# Nanobody mutations against ferrous iron transport protein A

The site on ferrous iron transport protein A from Neptunomonas posed a problem of mixed chemistry. A loop bearing tryptophan and proline lay beside strands with nonpolar side chains, while serine, arginine and backbone groups added polar character. Covering nonpolar surface is generally favorable, but polar groups that lose their water usually need a new partner.

Target sequence: MTLDSLARGQSRKIVDICGSGDFRQRLATLGILRGQVIQLSAVSPWGNPKVYQLGRQKICLRNEEAVCIQVADND

Starting nanobody: QLQLVESGGGLVQAGGSLRLSCTASGSADDMGWFRQGPGKEREFVAYITRYGGRAYYADSVKGRFTISRDNAKNTLYLQMNSLKSEDTAVYYCAAQKVTPYSLEDVWGKGTRVTVSS

Structure prediction before any mutation:
Amino acid sequence: MTLDSLARGQSRKIVDICGSGDFRQRLATLGILRGQVIQLSAVSPWGNPKVYQLGRQKICLRNEEAVCIQVADND
Amino acid sequence: QLQLVESGGGLVQAGGSLRLSCTASGSADDMGWFRQGPGKEREFVAYITRYGGRAYYADSVKGRFTISRDNAKNTLYLQMNSLKSEDTAVYYCAAQKVTPYSLEDVWGKGTRVTVSS
């Protein structure tokens, strides 16, 4: 599933990141890497962008960015 | 601190048209409109992205309302056509300031639109 599909408060492990090398490098600078656990923390009034929790850090992503981040299905 | 000032509200007959404006004190990322009708929760109307000008609408206003912006003037517009009594509400301008680590929502005071039958 893609990261933008998380419900508020859900946590999932990042399993893949698609897109250009520049985009992936930018995400890596923000700490968005395969194997990291990411949680939806807050949603803007019209649903885009959203704030995610990654470890101790909050990261704001647009839905157009989050759709490129694959997370593990719920078990 | 970013500030938003709405204008253009008023009384209009059903089927009529009205154009709302919202002037921001500085640049903003995405901007949009919400409204709150009598006895109702605030609801989304439309928003428009800073770059590319992509617009998004609530189903209830699609085809009747057009959102636009002039980034050089820091001004957001809402053209409202074919107005109905259910469009009666206080219309709020909203803007976002976004960084990689934070999201700040800024709201105007609102402008009243009354659609009479």
């Amino acid at each position: 599933m893609t990261l933008d599909s998380l419900a508020r408060g859900q946590s999932r492990k990042i399993v893949d990141i698609c897109g250009s090398g520049d985009f992936r490098q930018r995400l890596a600078t923000l700490g968005i890497l395969r194997g990291q656990v990411i949680q939806l923390s807050a949603v803007s009034p019209w649903g885009n962008p959203k704030v995610y929790q990654l470890g101790r850090q909050k990261i704001c992503l647009r839905n157009e960015e989050a759709v490129c981040i694959q997370v593990a299905d719920n078990d | 601190q970013l500030q938003l000032v709405e204008s253009g509200g008023g009384l209009v007959q059903a089927g009529g048209s009205l154009r709302l404006s919202c002037t921001a004190s500085g640049s903003a990322d995405d901007m949009g409109w919400f409204r709150q009708g009598p006895g109702k929760e605030r609801e989304f109307v439309a928003y428009i992205t800073r770059y590319g000008g992509r617009a998004y609408y609530a189903d209830s206003v699609k085809g009747r309302f057009t959102i636009s912006r002039d980034n050089a003037k820091n001004t957001l517009y809402l053209q409202m056509n074919s107005l109905k009594s259910e469009d009666t509400a206080v219309y709020y301008c909203a803007a976002q300031k976004v960084t990689p680590y934070s999201l700040e929502d800024v709201w105007g005071k609102g402008t009243r639109v009354t659609v009479s039958s």

Every structure here was computed, and every binding outcome was inferred from those models without any measurement. Residues are numbered sequentially along each chain, not by an antibody scheme.

In the starting model, the binder's framework and its CDR1 and CDR3 loops surrounded target Pro45 and Trp46, and CDR3 reached on to target Cys60 and Leu30. Each round made one mutation in the parent, the best design up to that point.

## Round 1: Asp29Glu

Asp29Glu, in CDR1, was predicted to be damaging and was dropped. The aspartate had only grazed target Arg62, and with glutamate the complex could not be modelled reliably. The mutation kept the charge and added just a methylene group, so this faint contact did not explain the result.

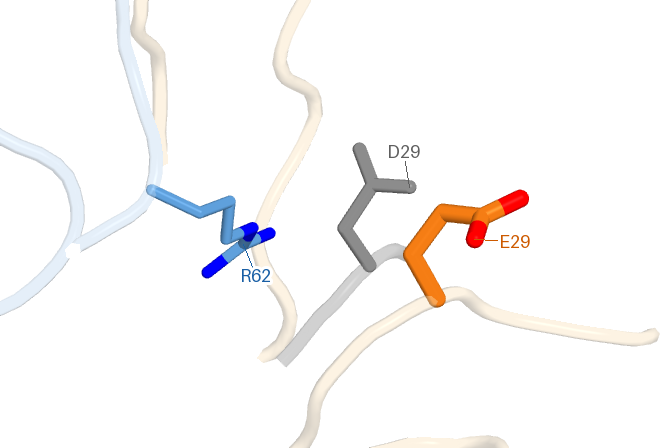
Asp29Glu with target Arg62, showing the old side chain in gray, the new one in orange and the target in blue. Each close-up shows one of several predicted models, with close polar atoms joined by dashes; a bond that most other predictions lack is treated as absent in the text.

## Round 2: Asp30Ile

Asp30Ile, at the next CDR1 position, gave a poorer predicted binder and was discarded. Binder Asp30 had rested against target Trp46 and formed a salt bridge with target Arg62. The variant had no dependable placement. Isoleucine cannot pair with arginine, so loss of the salt bridge was a plausible cause.

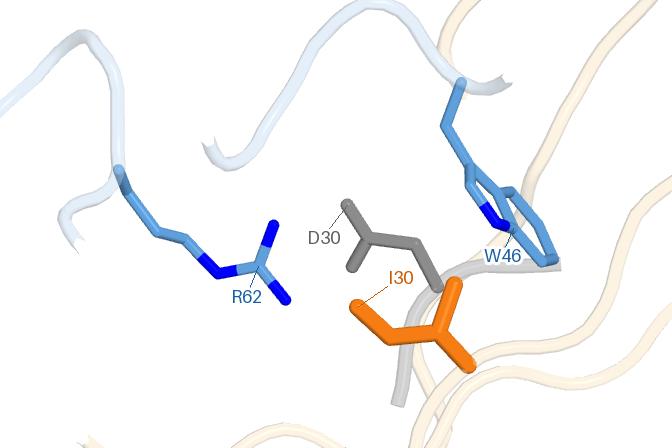
Asp30Ile with target Trp46 and Arg62.

## Round 3: Thr99Val

The CDR3 mutation Thr99Val was predicted to impair binding, and the parent stayed. Threonine had made only marginal contact with target Cys60, and the variant's position on the target was uncertain. Valine has nearly the same shape, with a methyl in place of the hydroxyl. The hydroxyl may have supported the loop, but the contacts offered no explanation.

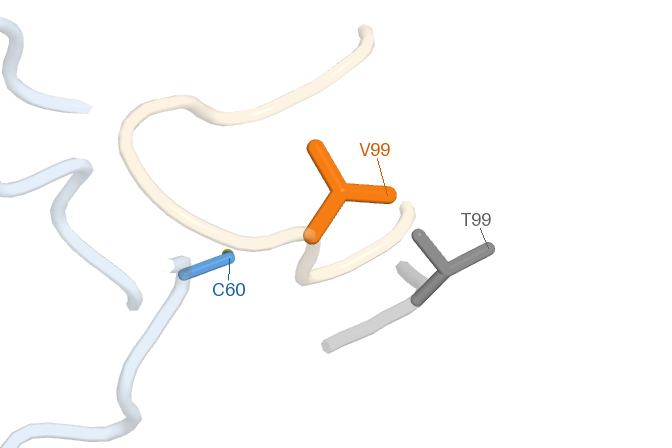
Thr99Val laid onto the parent's pose, with target Cys60.

## Round 4: Tyr47Lys

Tyr47Lys, in the framework just before CDR2, was predicted to be damaging and was not kept. The tyrosine had lain against target Trp46, whereas lysine yielded no trustworthy complex. A flexible, charged chain was probably a poor substitute for tyrosine beside the indole ring.

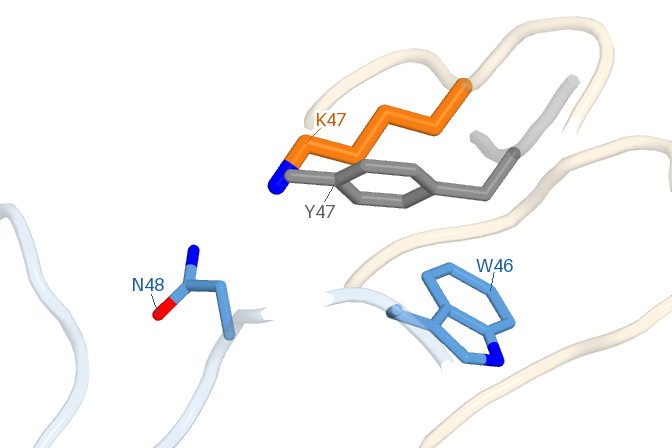
Tyr47Lys with target Trp46 and Asn48.

## Round 5: Tyr47Phe

Tyr47Phe produced a poorer predicted binder and was set aside. Phenylalanine retained the ring that had met target Trp46, yet the nanobody could no longer be placed with confidence. Aromatic character alone therefore seemed insufficient. The hydroxyl apparently mattered, although no hydrogen bond from it to the target was seen.

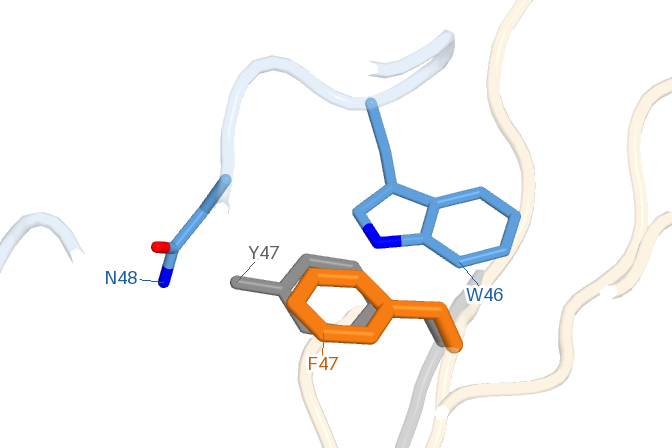
Tyr47Phe with target Trp46 and Asn48.

## Round 6: Tyr47Leu

Tyr47Leu was predicted to impair binding, so tyrosine remained. Leucine offered a smaller nonpolar surface in place of the ring next to target Trp46, and no reliable arrangement emerged. Taken together, the substitutions suggested that this position needed the whole tyrosine, both ring and hydroxyl.

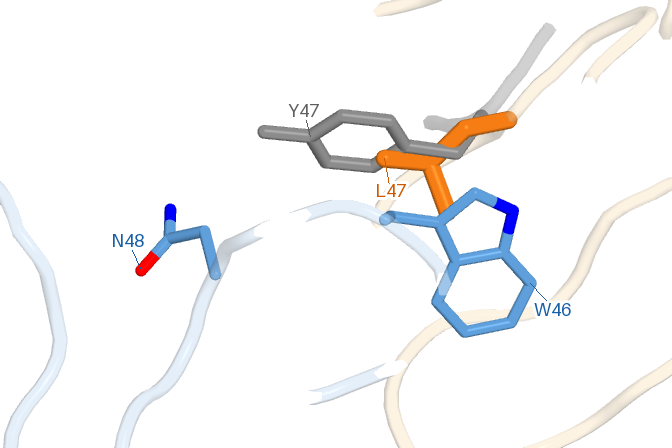
Tyr47Leu with target Trp46 and Asn48.

## Round 7: Tyr101Gly

In CDR3, Tyr101Gly was predicted to be damaging and was rejected. The tyrosine had leaned on target Leu30, in a helix, and on target Gln57. The variant's binding mode was unresolved. Glycine both removes a side chain and loosens the backbone, and this round could not separate those effects.

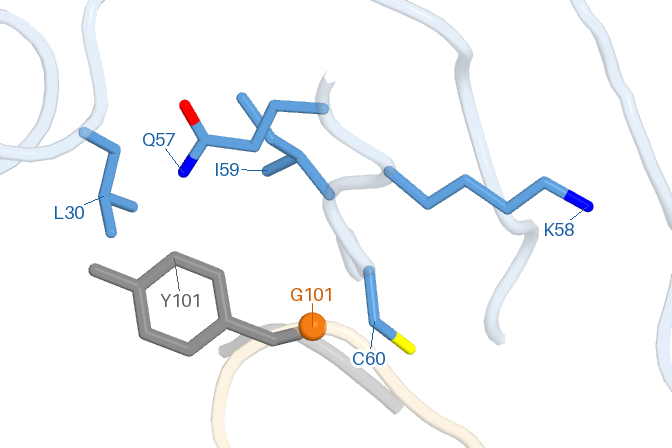
Tyr101Gly laid onto the parent's pose, with target Leu30, Gln57, Lys58, Ile59 and Cys60.

## Round 8: Asp30Gln

Asp30Gln made a poorer predicted binder, leaving the starting design as the parent. No credible complex replaced the one in which aspartate met target Trp46 and Arg62. Glutamine is polar but longer and neutral, so hydrogen-bonding ability apparently could not stand in for a short, charged side chain.

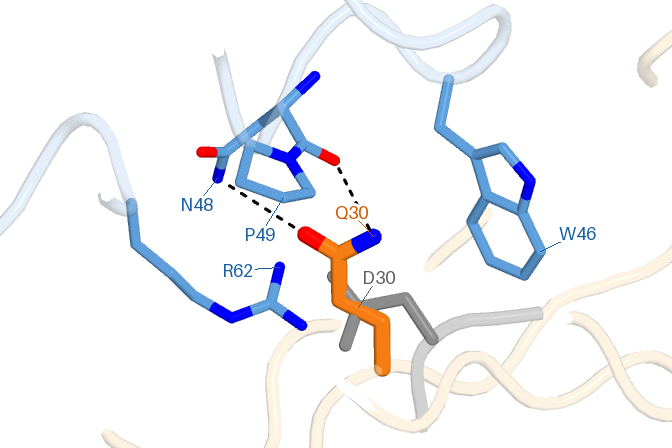
Asp30Gln with target Trp46, Asn48, Pro49 and Arg62.

## Round 9: Val98Ile

Val98Ile, in CDR3, was predicted to be advantageous, and the variant became the parent. Both side chains sat against Pro49 in the target loop. Isoleucine keeps valine's branching and adds a carbon, so it may have fitted the proline ring more closely, though it gained no new partner.

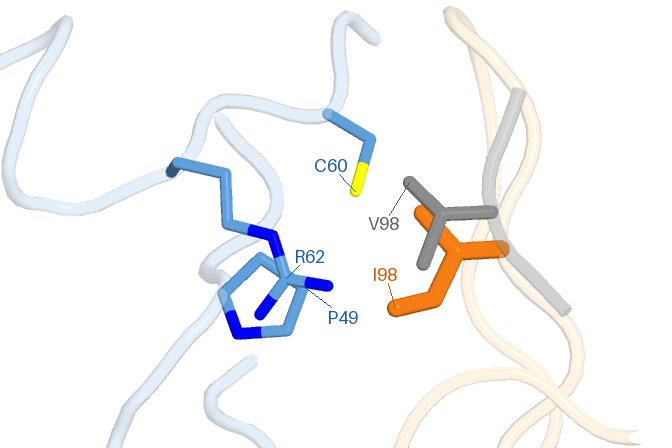
Val98Ile with target Pro49, Cys60 and Arg62.

## Round 10: Gln96Glu

Gln96Glu, near the start of CDR3, was predicted to improve binding and was carried forward. In this parent, glutamine lay against target Trp46 without the hydrogen bond to target Ser44 seen in the starting model. Glutamate touched both residues, while binder Tyr101 shifted from target Leu30 to Lys58. No salt bridge appeared, so the benefit may have come from fit more than charge.

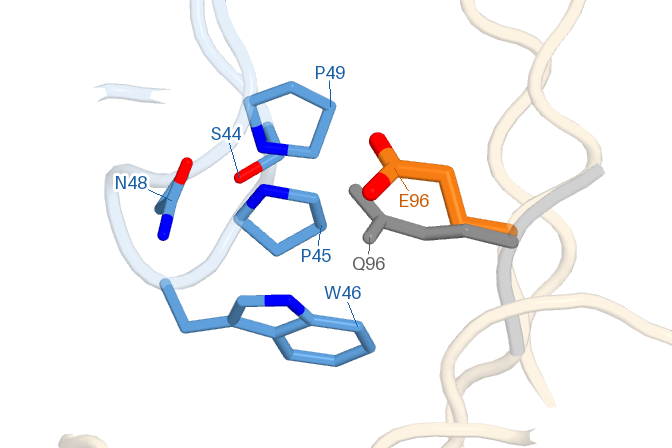
Gln96Glu with target Ser44, Pro45, Trp46, Asn48 and Pro49.

## Round 11: Leu103Tyr

Leu103Tyr, later in CDR3, gave a better predicted binder and was kept. Leucine had contacted target Val43, Ser44, Pro49, Val51 and Cys60. Tyrosine retained all but Cys60 and added hydrogen bonds to the backbone of target Val43 and Ser44, which a leucine side chain cannot make.

Elsewhere, binder Tyr56 gained a hydrogen bond to target Glu64, binder Glu96 went from touching target Ser44 to hydrogen bonding with it, and binder Tyr101 left target Lys58. The advantage could have reflected these adjustments as well as the tyrosine's own bonds.

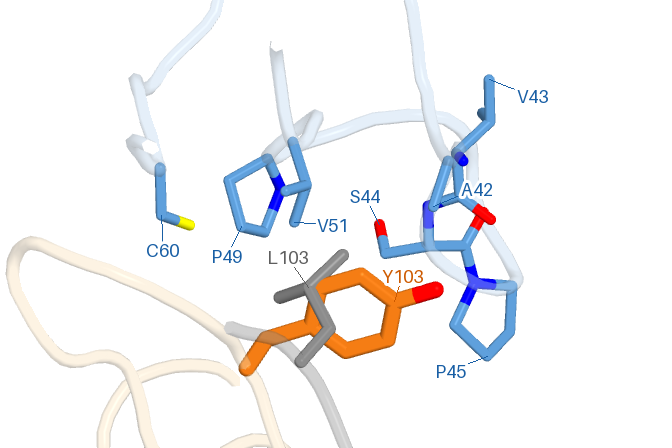
Leu103Tyr with target Ala42, Val43, Ser44, Pro45, Pro49, Val51 and Cys60.

## Round 12: Glu96Leu

Glu96Leu was predicted to be advantageous and entered the parent. Leucine gave up glutamate's hydrogen bond to target Ser44, stayed against target Trp46 and added contact with target Pro45. Binder Tyr56 lost its bond to target Glu64, and binder Tyr103 lost contact with target Pro49.

Covering the proline and indole rings with a nonpolar side chain, without the cost of partly burying a charge, probably outweighed those losses. Glutamate's earlier success had evidently not meant that this position required an acid.

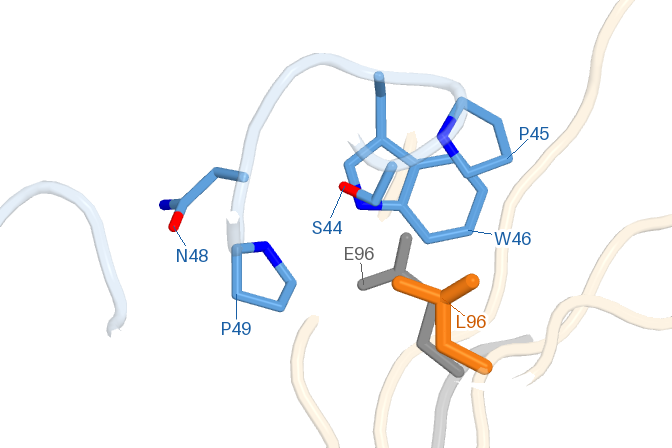
Glu96Leu with target Ser44, Pro45, Trp46, Asn48 and Pro49.

## Round 13: Ala94Tyr

At the base of CDR3, Ala94Tyr was predicted to impair binding and was dropped. Alanine had touched target Trp46, and tyrosine reached target Pro45 as well. However, binder Leu96 and Asp105 both lost contact with that proline, although binder Tyr103 regained target Pro49. The large ring seemed to displace neighbors that already fitted well.

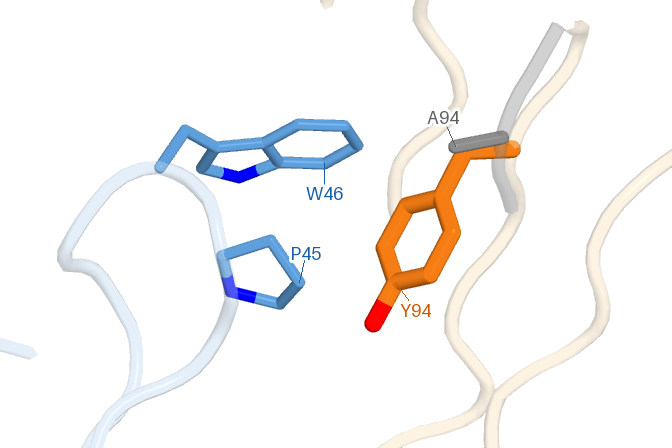
Ala94Tyr with target Pro45 and Trp46.

## Round 14: Tyr56Val

Tyr56Val, at the far end of CDR2, was predicted to be tolerated but brought no gain, so the parent stayed. Tyrosine had only brushed target Glu64, and valine made no consistent target contact. Binder Arg54 formed a salt bridge with that glutamate. Either the tyrosine contributed little or the new pairing offset its loss.

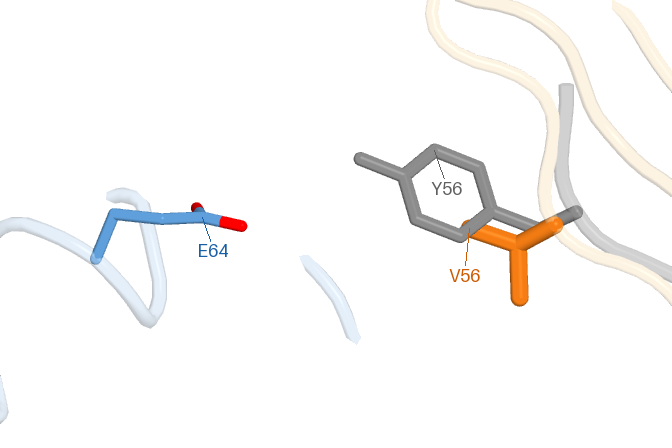
Tyr56Val with target Glu64.

## Round 15: Pro100Lys

Pro100Lys, in the middle of CDR3, left predicted binding about the same and was not adopted. Both residues made a main-chain hydrogen bond to the backbone of Cys60, in a target strand. Such a bond does not use the side chain, which probably explained why so different a residue was accepted.

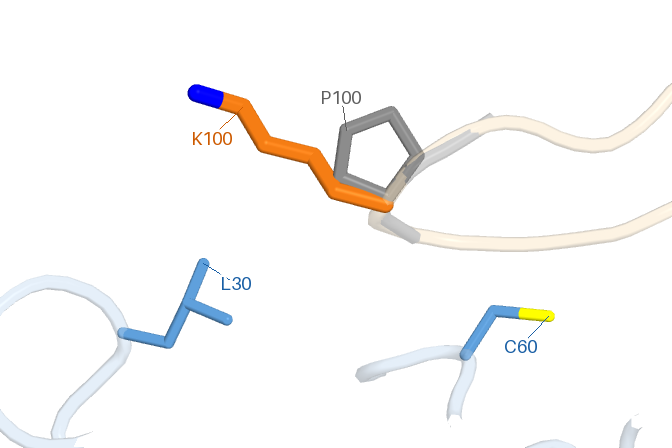
Pro100Lys with target Leu30 and Cys60.

## Round 16: Tyr101Glu

Tyr101Glu was predicted to be tolerated, without displacing the parent. The ring's contact with target Leu30 gave way to glancing contacts with target Val51, Lys58, Ile59 and Cys60. The ring was thus dispensable in this background. Glycine's earlier result may have reflected backbone flexibility or a less forgiving parent.

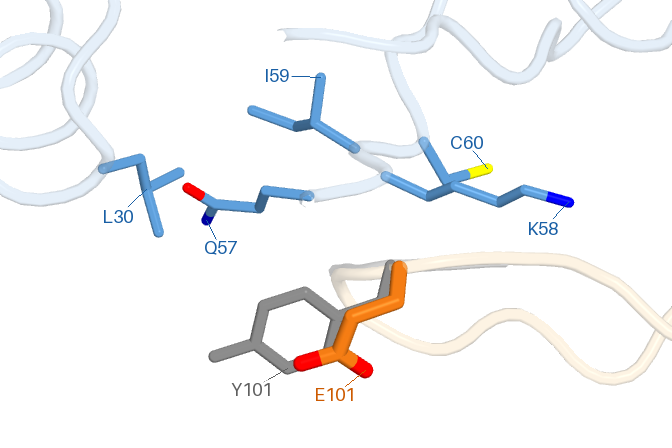
Tyr101Glu with target Leu30, Gln57, Lys58, Ile59 and Cys60.

## Round 17: Tyr103Leu

The reversal Tyr103Leu gave a comparable predicted binder, and tyrosine was retained. Leucine lost the backbone hydrogen bond and contact with target Val43, kept target Ser44 and Val51, and reached target Pro49, Lys50 and Cys60. Binder Leu96 also met target Ser44. Broader packing may have balanced the lost bond. Tyrosine's earlier advantage had arisen alongside binder Glu96, so it appeared to depend on that neighbor.

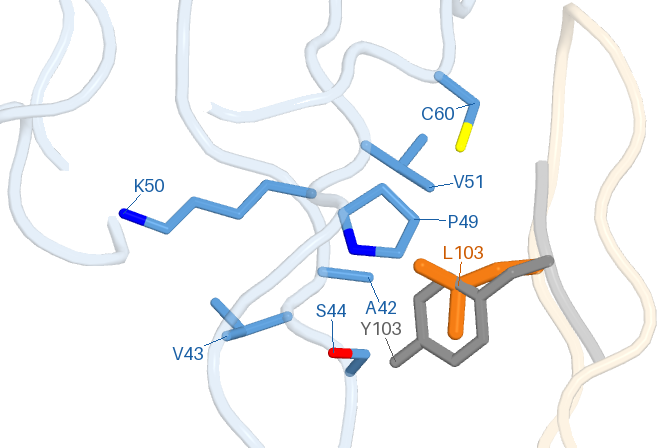
Tyr103Leu with target Ala42, Val43, Ser44, Pro49, Lys50, Val51 and Cys60.

## Round 18: Asp30Ala

Asp30Ala was predicted to be damaging and was discarded. Alanine still touched target Trp46, but the salt bridge to target Arg62 disappeared. With no other contact changing, this was the clearest indication that the charge pair mattered.

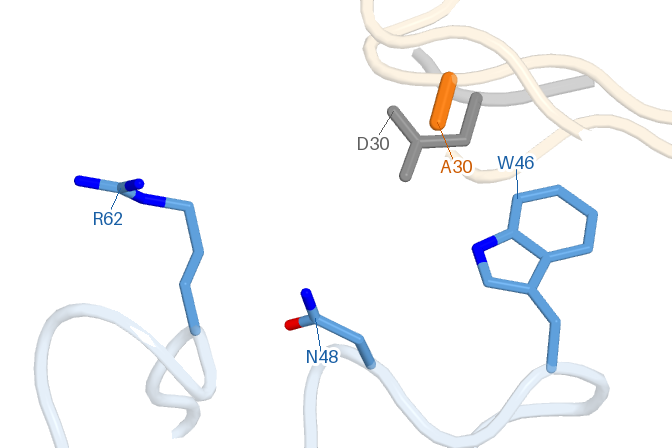
Asp30Ala with target Trp46, Asn48 and Arg62.

## Round 19: Asp30Tyr

Asp30Tyr yielded a poorer predicted binder and was not kept. Tyrosine spread across target Trp46, Asn48, Pro49 and Arg62 but could not reproduce aspartate's salt bridge. Binder Asp29 paired with the arginine instead, binder Ile98 also touched it, and binder Tyr56 hydrogen bonded to target Glu64. Meanwhile, binder Leu96 lost target Pro45. The added contacts apparently did not compensate for disturbing the original charge pair and packing.

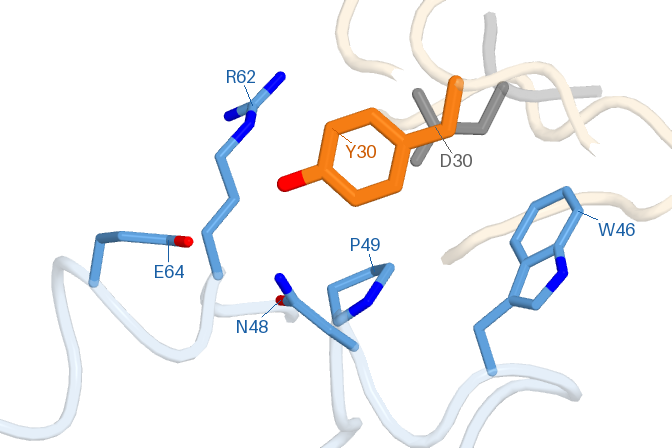
Asp30Tyr with target Trp46, Asn48, Pro49, Arg62 and Glu64.

## Final design: Gln96Leu, Val98Ile and Leu103Tyr

The best design was the one made in round 12. It was a far better predicted binder than the start, its interface was modelled with confidence, and all its mutations lay in CDR3.

Final sequence: QLQLVESGGGLVQAGGSLRLSCTASGSADDMGWFRQGPGKEREFVAYITRYGGRAYYADSVKGRFTISRDNAKNTLYLQMNSLKSEDTAVYYCAALKITPYSYEDVWGKGTRVTVSS

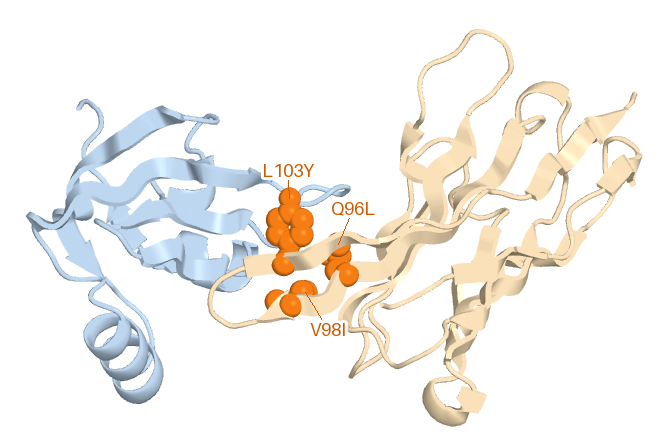
The final complex, with the target in pale blue, the binder in pale orange and the side chains that differ from the start as orange spheres.

## What this target wants from a binder

The predictions favored a largely nonpolar enclosure for target Pro45 and Trp46, formed by binder Phe34, Phe44, Tyr47, Ala94, Leu96, Asp105 and Trp107. Among the binder positions tested, 47 did best as tyrosine, 94 as the small alanine and 96 as leucine. Isoleucine at 98 suited target Pro49. At 103, tyrosine and leucine served about equally against target Ser44 and Val51 once Leu96 was present.

The clearest polar preference was for binder Asp30 opposite target Arg62. Binder position 100 held target Cys60 through its backbone and accepted lysine, while positions 56 and 101 accepted valine and glutamate, respectively.

The predictions argued against neutral residues at binder position 30, a bulky ring at 94 and replacement of Tyr47. They also disfavored Asp29Glu, Thr99Val and Tyr101Gly, although these, like the Tyr47 mutations, were tried only in the starting design and left no reliable structure to interpret. Overall, they favored close nonpolar packing around the target loop with the Asp30 salt bridge left intact.